# Residue replacements at the interface of an antibody Fv with FliT

The target was flagellar protein FliT from a Gammaproteobacteria bacterium.

Target sequence: MDSIARQHQWQAILQMTEQLQQLSVDESWQAMNELGARRQAGLEDFFAVPVSLKEAEEVAAGIQQILQSDQRLINRGRAHQAEMSDAVKKISGTRQAIRAYTHIHTTPT

Starting Fv, with heavy (HC) and light (LC) chains each numbered sequentially: VH: EVKLVESGEGLVKPGGSLKLSCAASGFTFSKFIMSWVRQTPEKRLDWVAYIDQDGSEKYYADTVKGRFTISRDNARNTLYLQMSSLKSEDTAMYYCTRLPLNPSLSSREVWGTGTTVTVSS VL: DIVMTQSQKFMSTSVGDRVSVTCKASQNIGYSVAWYQQKSGQSPKVVIYSADLRDSGVPDRFTGSGSGTDFTLTISNVQSEDLAEYFCHQFKTSLSTFGGGTKLEIK

This is the structural model for those sequences.
């Protein structure tokens, strides 16, 4: 593979990484899964060929960008899950209070 | 701030020669792969040539191979295209382009303003 | 050589409409296609990279789709400033090639 094609491959991987951040902000989780799978396939294809000395510095810098970006995605996903867990707990508590009220109304004494 | 400005426009007879220059500013020129792309009067876009960061690898479209030479001077931030044995088919607007490197750092693809080459008897 | 074919040379539309520009590659190129917009008197500008990734600053009414051999640039809610010629460009190999272009006219 010539150096032009490799540079286009790498640039595409970095663009997908930026788009994943935007999808995370938009909370488009299914689109994130699809784009993430596409990026993973791209990474596997790119690293199936050894990194040359000419591209090594730029690839190393890009790896750091990907790792930093992916950490932000992980943090946002965890925060979203925590918010959903709290909402479910409040709904369950409300249902239990309603059941207790209806039980009082149905027990004569 | 990133700029590519071509020069060397001319009207040349078939068989003639012309040298185009592209002055680069606002970025570290030696980090980027550079290319020439031309647009014919019919608006068709044709890739012409590219050159890697240090000038050691050069590639040409079949239609210009053997007639055109791409080169660069990293000390002067300048890209060149030496054209010889010009044909009427070479009549076009010639653009200098910078290939993308990293989209998050304004390292995206950049096109110059273009310079005109007319080959006519 | 990978041939990029844009079968429609001209398209006419109205402000607010939705228009689709198509491009077909002579062989499978995966996602290795970009879309360029060129307004009269200007150099081309990339709007979509890698088939469907919008370049920075491009309005979200521009969407790219497709993979393999068939690619589409869709402009929804067309605006008067979208009057331009649109080109597809393959970069699967170093012998990159462009489609013949599609001129969008707003009536």
């Amino acid at each position: 593979m010539d150096s032009i094609a490799r540079q286009h491959q790498w640039q595409a991987i970095l663009q997908m990484t930026e788009q994943l951040q935007q999808l995370s902000v938009d909370e488009s989780w299914q689109a994130m899964n699809e784009l993430g799978a596409r990026r993973q396939a791209g990474l596997e294809d790119f690293f199936a060929v050894p990194v040359s000395l000419k591209e090594a510095e730029e690839v190393a810098a890009g790896i750091q960008q990907i790792l930093q970006s992916d950490q932000r995605l992980i943090n946002r996903g965890r925060a979203h899950q925590a918010e959903m867990s709290d909402a479910v707990k409040k709904i369950s508590g409300t249902r239990q209070a309603i059941r207790a009220y209806t039980h009082i109304h149905t027990t004569p004494t | 701030e990133v700029k590519l400005v071509e020069s060397g426009e001319g009207l040349v007879k078939p068989g003639g020669s012309l040298k185009l220059s592209c002055a680069a500013s606002g970025f570290t020129f030696s980090k980027f792969i550079m290319s020439w792309v031309r647009q014919t009067p019919e608006k068709r876009l044709d890739w012409v040539a590219y050159i890697d960061q240090d000038g050691s690898e050069k590639y040409y479209a079949d239609t210009v191979k053997g007639r055109f030479t791409i080169s660069r001077d990293n000390a002067r931030n300048t890209l060149y295209l030496q054209m010889s044995s010009l044909k009427s088919e070479d009549t076009a607007m010639y653009y200098c382009t910078r290939l993308p490197l990293n989209p998050s750092l304004s390292s995206r693809e950049v096109w110059g303003t273009g310079t005109t080459v007319t080959v006519s008897s | 050589d990978i041939v990029m074919t844009q079968s429609q040379k001209f398209m006419s539309t109205s402000v607010g409409d939705r228009v689709s520009v198509t491009c077909k590659a002579s062989q499978n190129i995966g996602y290795s296609v970009a879309w360029y917009q060129q307004k009269s008197g200007q150099s081309p500008k990339v709007v979509i990279y890698s088939a469907d990734l919008r370049d920075s600053g491009v309005p979200d009414r521009f969407t790219g789709s497709g993979s393999g051999t068939d690619f589409t640039l869709t402009i929804s809610n067309v605006q008067s400033e979208d009057l331009a010629e649109y080109f597809c460009h393959q970069f699967k190999t170093s012998l990159s090639t462009f489609g013949g272009g599609t001129k969008l006219e707003i009536k």

All binding outcomes were computed from predicted structures, and neither was measured.

## The light-chain contact with target Q15, M16 and Q19

The first replacement, LC L53F in CDR-L2, was computed to be unfavorable relative to the starting design. Leucine lay against target Q15, M16 and Q19. Phenylalanine kept these partners and reached L35 and R38, but LC Y49 lost its contact with target A12. The rigid ring may have crowded its neighbor, and the starting Fv remained the working design.

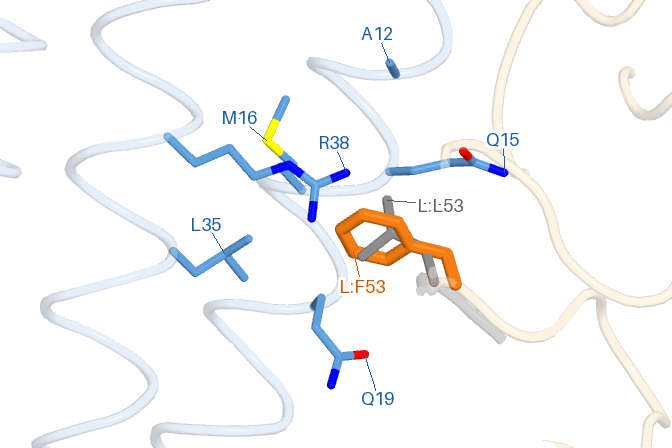
LC L53F beside target Q15, M16, Q19, L35 and R38, with the old side chain gray, the new one orange and target residues blue. Dashes in these pictures mark polar contacts in a single prediction; the text follows the consensus of the predictions, so the two can differ.

## CDR-H3 and the surrounding loops

HC L99W, in CDR-H3, was computed to be strongly unfavorable. Leucine only grazed target I4 and H8, whereas tryptophan packed against both and hydrogen-bonded to H8. These added contacts did not explain the result, although the indole may have been too bulky for the site.

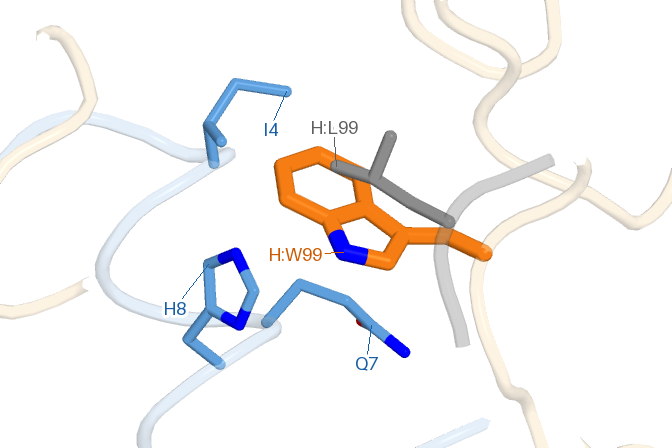
HC L99W with target I4, Q7 and H8.

A mutant combining HC Y50I, P100S and N102T was computed to be unfavorable. In CDR-H2, isoleucine preserved the tyrosine's contact with target I4. Serine lost the proline's packing against target Q11 and its backbone hydrogen bond to Q7, while threonine gained a backbone bond to Q11. LC Y49 also lost its bond to target H8. Removing proline may have loosened CDR-H3, but no single replacement could be blamed.

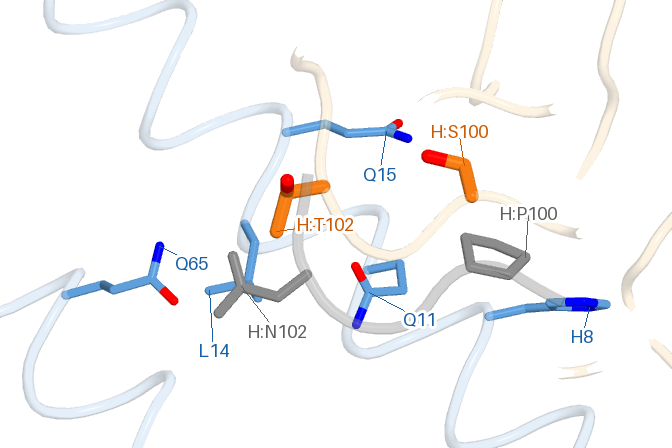
HC P100S and N102T near target H8, Q11, L14, Q15 and Q65.

Pairing HC L99W with LC S94H, in CDR-L3, gave a strongly unfavorable computed outcome. The serine had hydrogen-bonded to target D2 and rested against I4. The mutant could not be placed reliably on the target, leaving its contacts unknown. Since HC L99W alone had already fared badly, the histidine's contribution was unresolved.

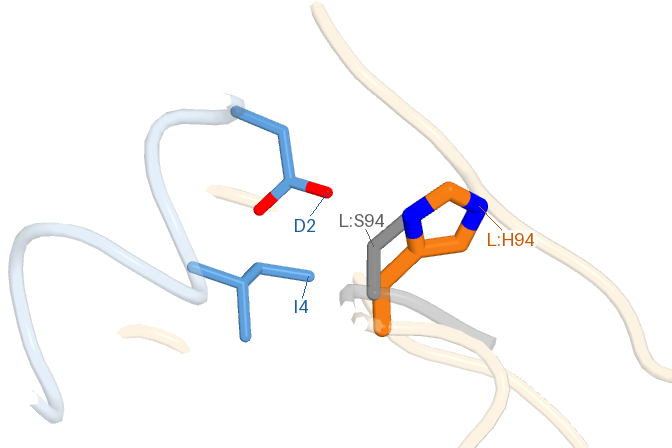
LC S94H with target D2 and I4.

HC L101S was computed to be favorable and entered the working design. Leucine had packed against the acidic target E58, to which serine now made a hydrogen bond. The adjacent HC N102 gained bonds to target Q11 and the E58 backbone, while HC P103 lost its packing against target L14, Q15 and E18. A small hydroxyl side chain probably suited the carboxylate better and let the loop settle differently.

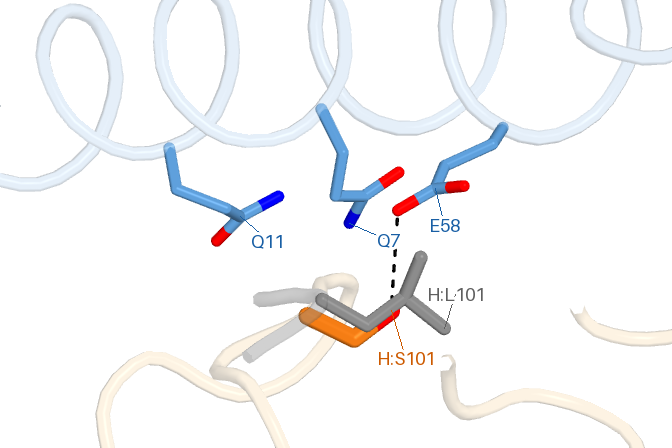
HC L101S with target Q7, Q11 and E58.

For LC L53I, the computed effect on this new working design was unfavorable. Both isomers contacted target Q15 and M16, but LC Y49 lost its packing against target Q11, and LC S50 its hydrogen bond to target R38. Branching closer to the backbone may have disturbed neighboring residues, as the phenylalanine ring had appeared to do.

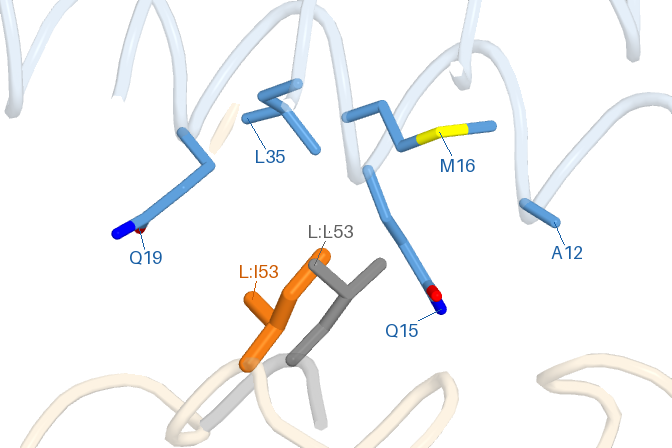
LC L53I beside target A12, Q15, M16, Q19 and L35.

The double mutant HC E57N and N102T was computed to be unfavorable. In CDR-H2, glutamate had formed a salt bridge with target K54 and a hydrogen bond to S3; the shorter, neutral asparagine merely brushed K54. Threonine kept bonds to target Q11 and E58 and added contact with A61, while LC S50 lost its bond to target R38. Losing the charge pair was a plausible cause, though neither replacement was tested alone.

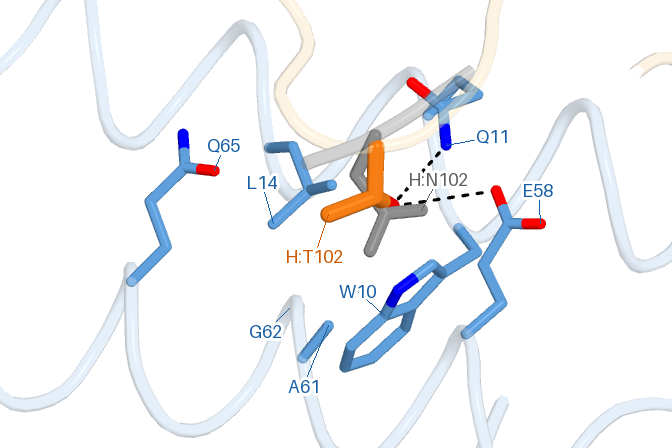
HC N102T among target Q11, L14, E58 and A61.

Together, HC P103S and S107N in CDR-H3 were computed to be favorable, and both were carried forward. Proline's backbone hydrogen bond to target Q65 gave way to glancing contacts, and asparagine just reached target Q15 from a position that had lacked a stable partner. HC Q53 gained bonds to target Q7 and E58, the HC P100 backbone switched from target Q7 to Q11, and HC S101 lost its bond to target E58. Any benefit therefore seemed indirect, perhaps arising from a shift of the loop.

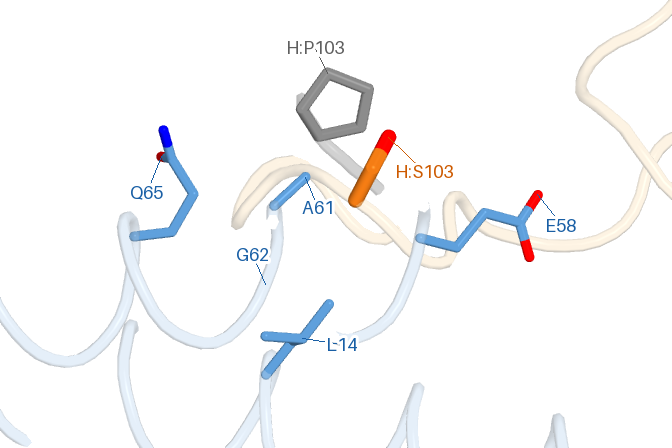
HC P103S near target L14, E58, A61, G62 and Q65.

## Light-chain loops facing target D2, H8 and R38

LC S94N was computed to be strongly unfavorable. Serine had hydrogen-bonded to target D2 through both backbone and side chain. Asparagine still touched D2 and I4 but bonded instead to the backbone of I4 and A5. Meanwhile, HC Q53 lost its bond to target Q7, and HC P100 and N102 lost theirs to target Q11. The larger amide may have shifted the target's N-terminal region against the heavy chain.

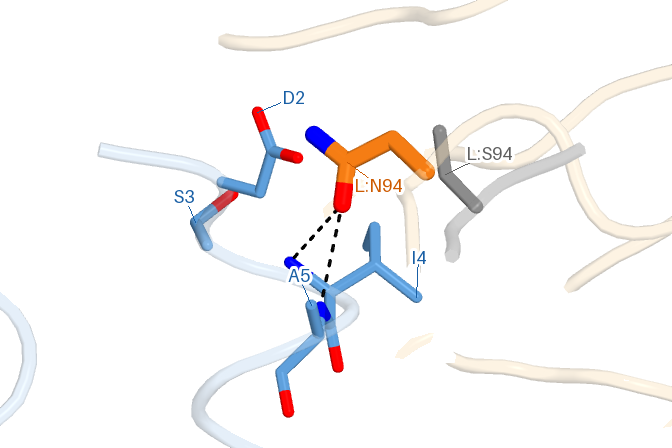
LC S94N with target D2, S3, I4 and A5.

Combining HC N107L with LC F91Y was computed to be neutral, and the working design stayed as it was. Leucine gave up the asparagine's marginal contact with target Q15. In CDR-L3, tyrosine preserved the aromatic packing against target H8 and added a backbone hydrogen bond to it, suggesting that either ring could fit there.

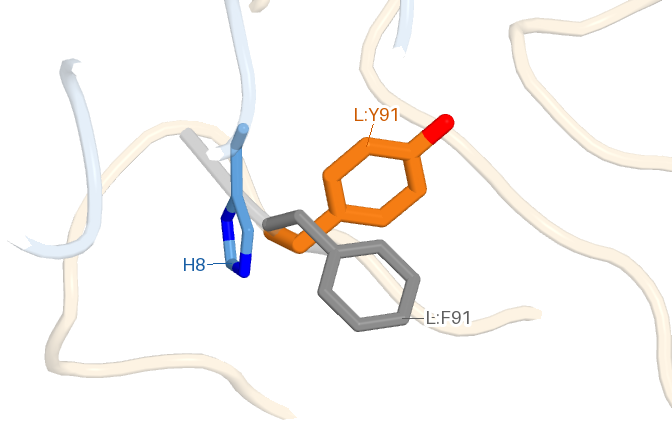
LC F91Y beside target H8.

LC L53G made little computed difference and was not retained. Without a side chain, the position lost its packing against target Q15 and M16 and scarcely reached Q19, and LC S50 lost its backbone bond to target R38. Leucine's contacts thus seemed dispensable: an empty space was tolerated better than the shape of phenylalanine or isoleucine.

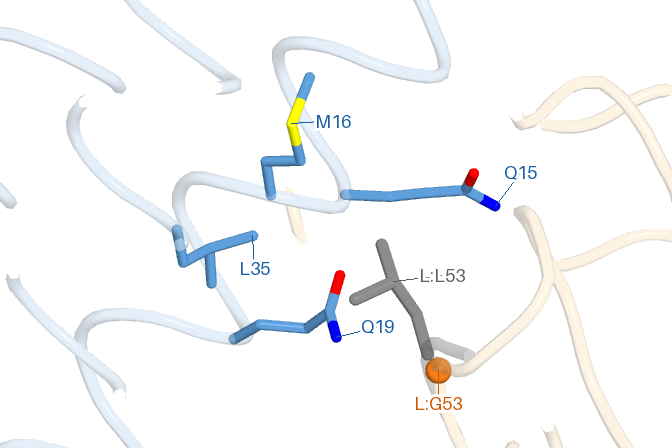
LC L53G near target Q15, M16, Q19 and L35.

The adjacent replacement LC D52G was also computed to be neutral and was left out. It removed a salt bridge with target R38, while LC F91 gained a backbone hydrogen bond to target H8. That gain may have compensated, or the charge pair may have contributed little, as is common when water competes for both partners.

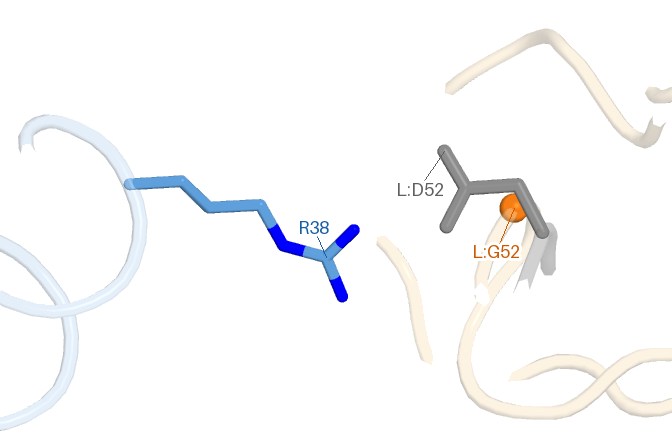
LC D52G with target R38.

## CDR-H3 along the target helices

The mutant carrying HC F32V, S104V and L105T was computed to be favorable and became the working design. None of the new residues contacted the target consistently. The CDR-H1 phenylalanine had not done so either, but serine had skimmed target L14 and Q65, and leucine had lain against L14, T17 and Q65.

Hydrogen bonds returned between the HC P100 backbone and target Q7 and between HC S101 and target E58. The HC N102 backbone took over the bond to target Q11 from HC P100, while HC Q53 lost its bonds to target Q7 and E58. This suggested a reseating of CDR-H3 that could not be credited to any one replacement.

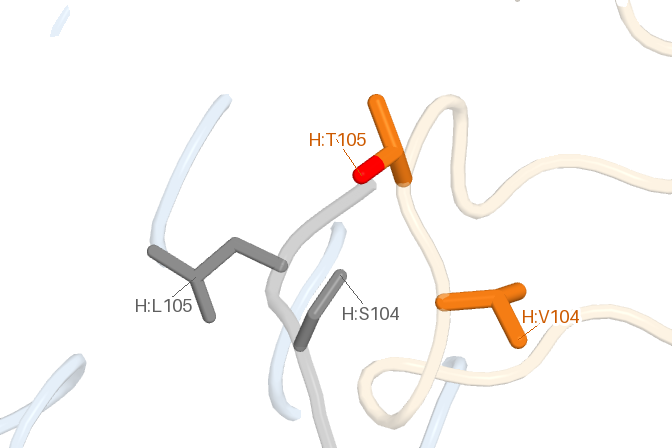
HC S104V and L105T, with the old binder overlaid on the new pose and no target residue near enough to be drawn.

The computed effect of HC R108Q was neutral, so arginine was kept. Glutamine lost both the salt bridge with target E18 and the packing against Q15, and HC N107 no longer bonded to target E18. The contacts did not explain why these losses cost so little.

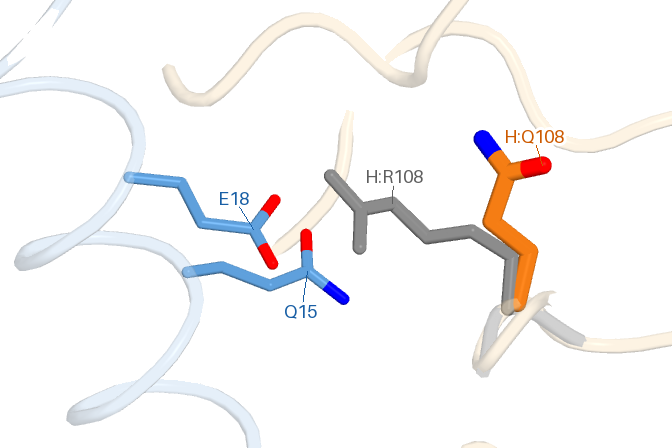
HC R108Q with target Q15 and E18.

HC L99Y, S101F and R108M were jointly computed to be strongly unfavorable. Tyrosine kept leucine's contact with target H8 and added a backbone bond to Q7. Phenylalanine traded serine's hydrogen bond to target E58 for packing against Q7, W10, E55, E58 and V59, and methionine lost arginine's contacts with target Q15 and E18. HC N102 exchanged its bonds to target Q11 for bonds to W10 and E58. Earlier mutants pointed toward the bulky rings as the likelier cause, but their effects were not separated.

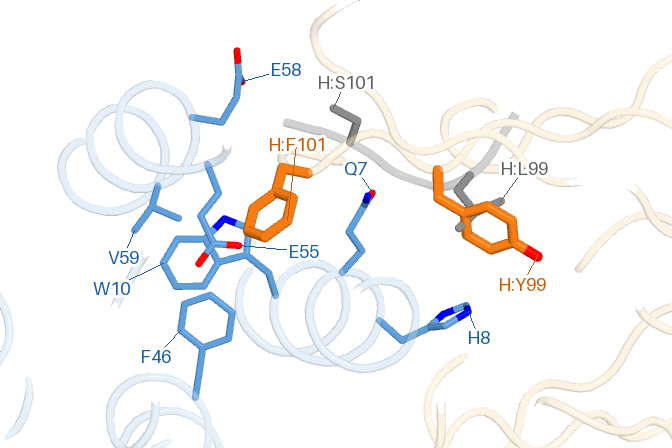
HC L99Y and S101F among target Q7, H8, W10, E55, E58 and V59.

## The interface as a whole

The best design carried HC F32V, L101S, P103S, S104V, L105T and S107N with an unchanged light chain. It was computed to be far more favorable than the start, and its interface was predicted with confidence.

Final sequence: VH: EVKLVESGEGLVKPGGSLKLSCAASGFTFSKVIMSWVRQTPEKRLDWVAYIDQDGSEKYYADTVKGRFTISRDNARNTLYLQMSSLKSEDTAMYYCTRLPSNSVTSNREVWGTGTTVTVSS VL: DIVMTQSQKFMSTSVGDRVSVTCKASQNIGYSVAWYQQKSGQSPKVVIYSADLRDSGVPDRFTGSGSGTDFTLTISNVQSEDLAEYFCHQFKTSLSTFGGGTKLEIK

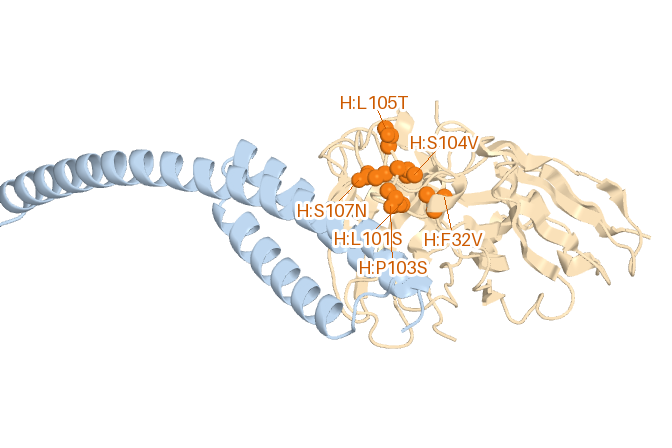
The whole final complex, with the target pale blue, the binder pale orange and side chains that differ from the start as orange spheres.

The predictions favored a compact, polar CDR-H3 segment against target Q7, Q11 and E58, with HC P100, S101, N102 and S103 supplying backbone and side-chain hydrogen bonds. Serine at HC 101 was the only improvement isolated by a single replacement. Near the target's N-terminus, the predictions favored a small hydroxyl at LC 94 for target D2 and the moderate size of leucine at HC 99 beside target H8.

The best model also covered target I4 with HC I33, Y50 and Y59, and met target H8 with the rings of LC Y49 and F91. Acidic HC D52 and D54 paired with target K54, and HC E57 bonded to target S3, although these roles were not tested individually. The salt bridges to target R38 and E18 each appeared dispensable.

The predictions argued against large aromatics at HC 99, bulky hydrophobic residues at HC 101, asparagine at LC 94, and phenylalanine or isoleucine at LC 53. Added local contact was a poor guide to predicted binding, since it often came with the loss of neighboring interactions.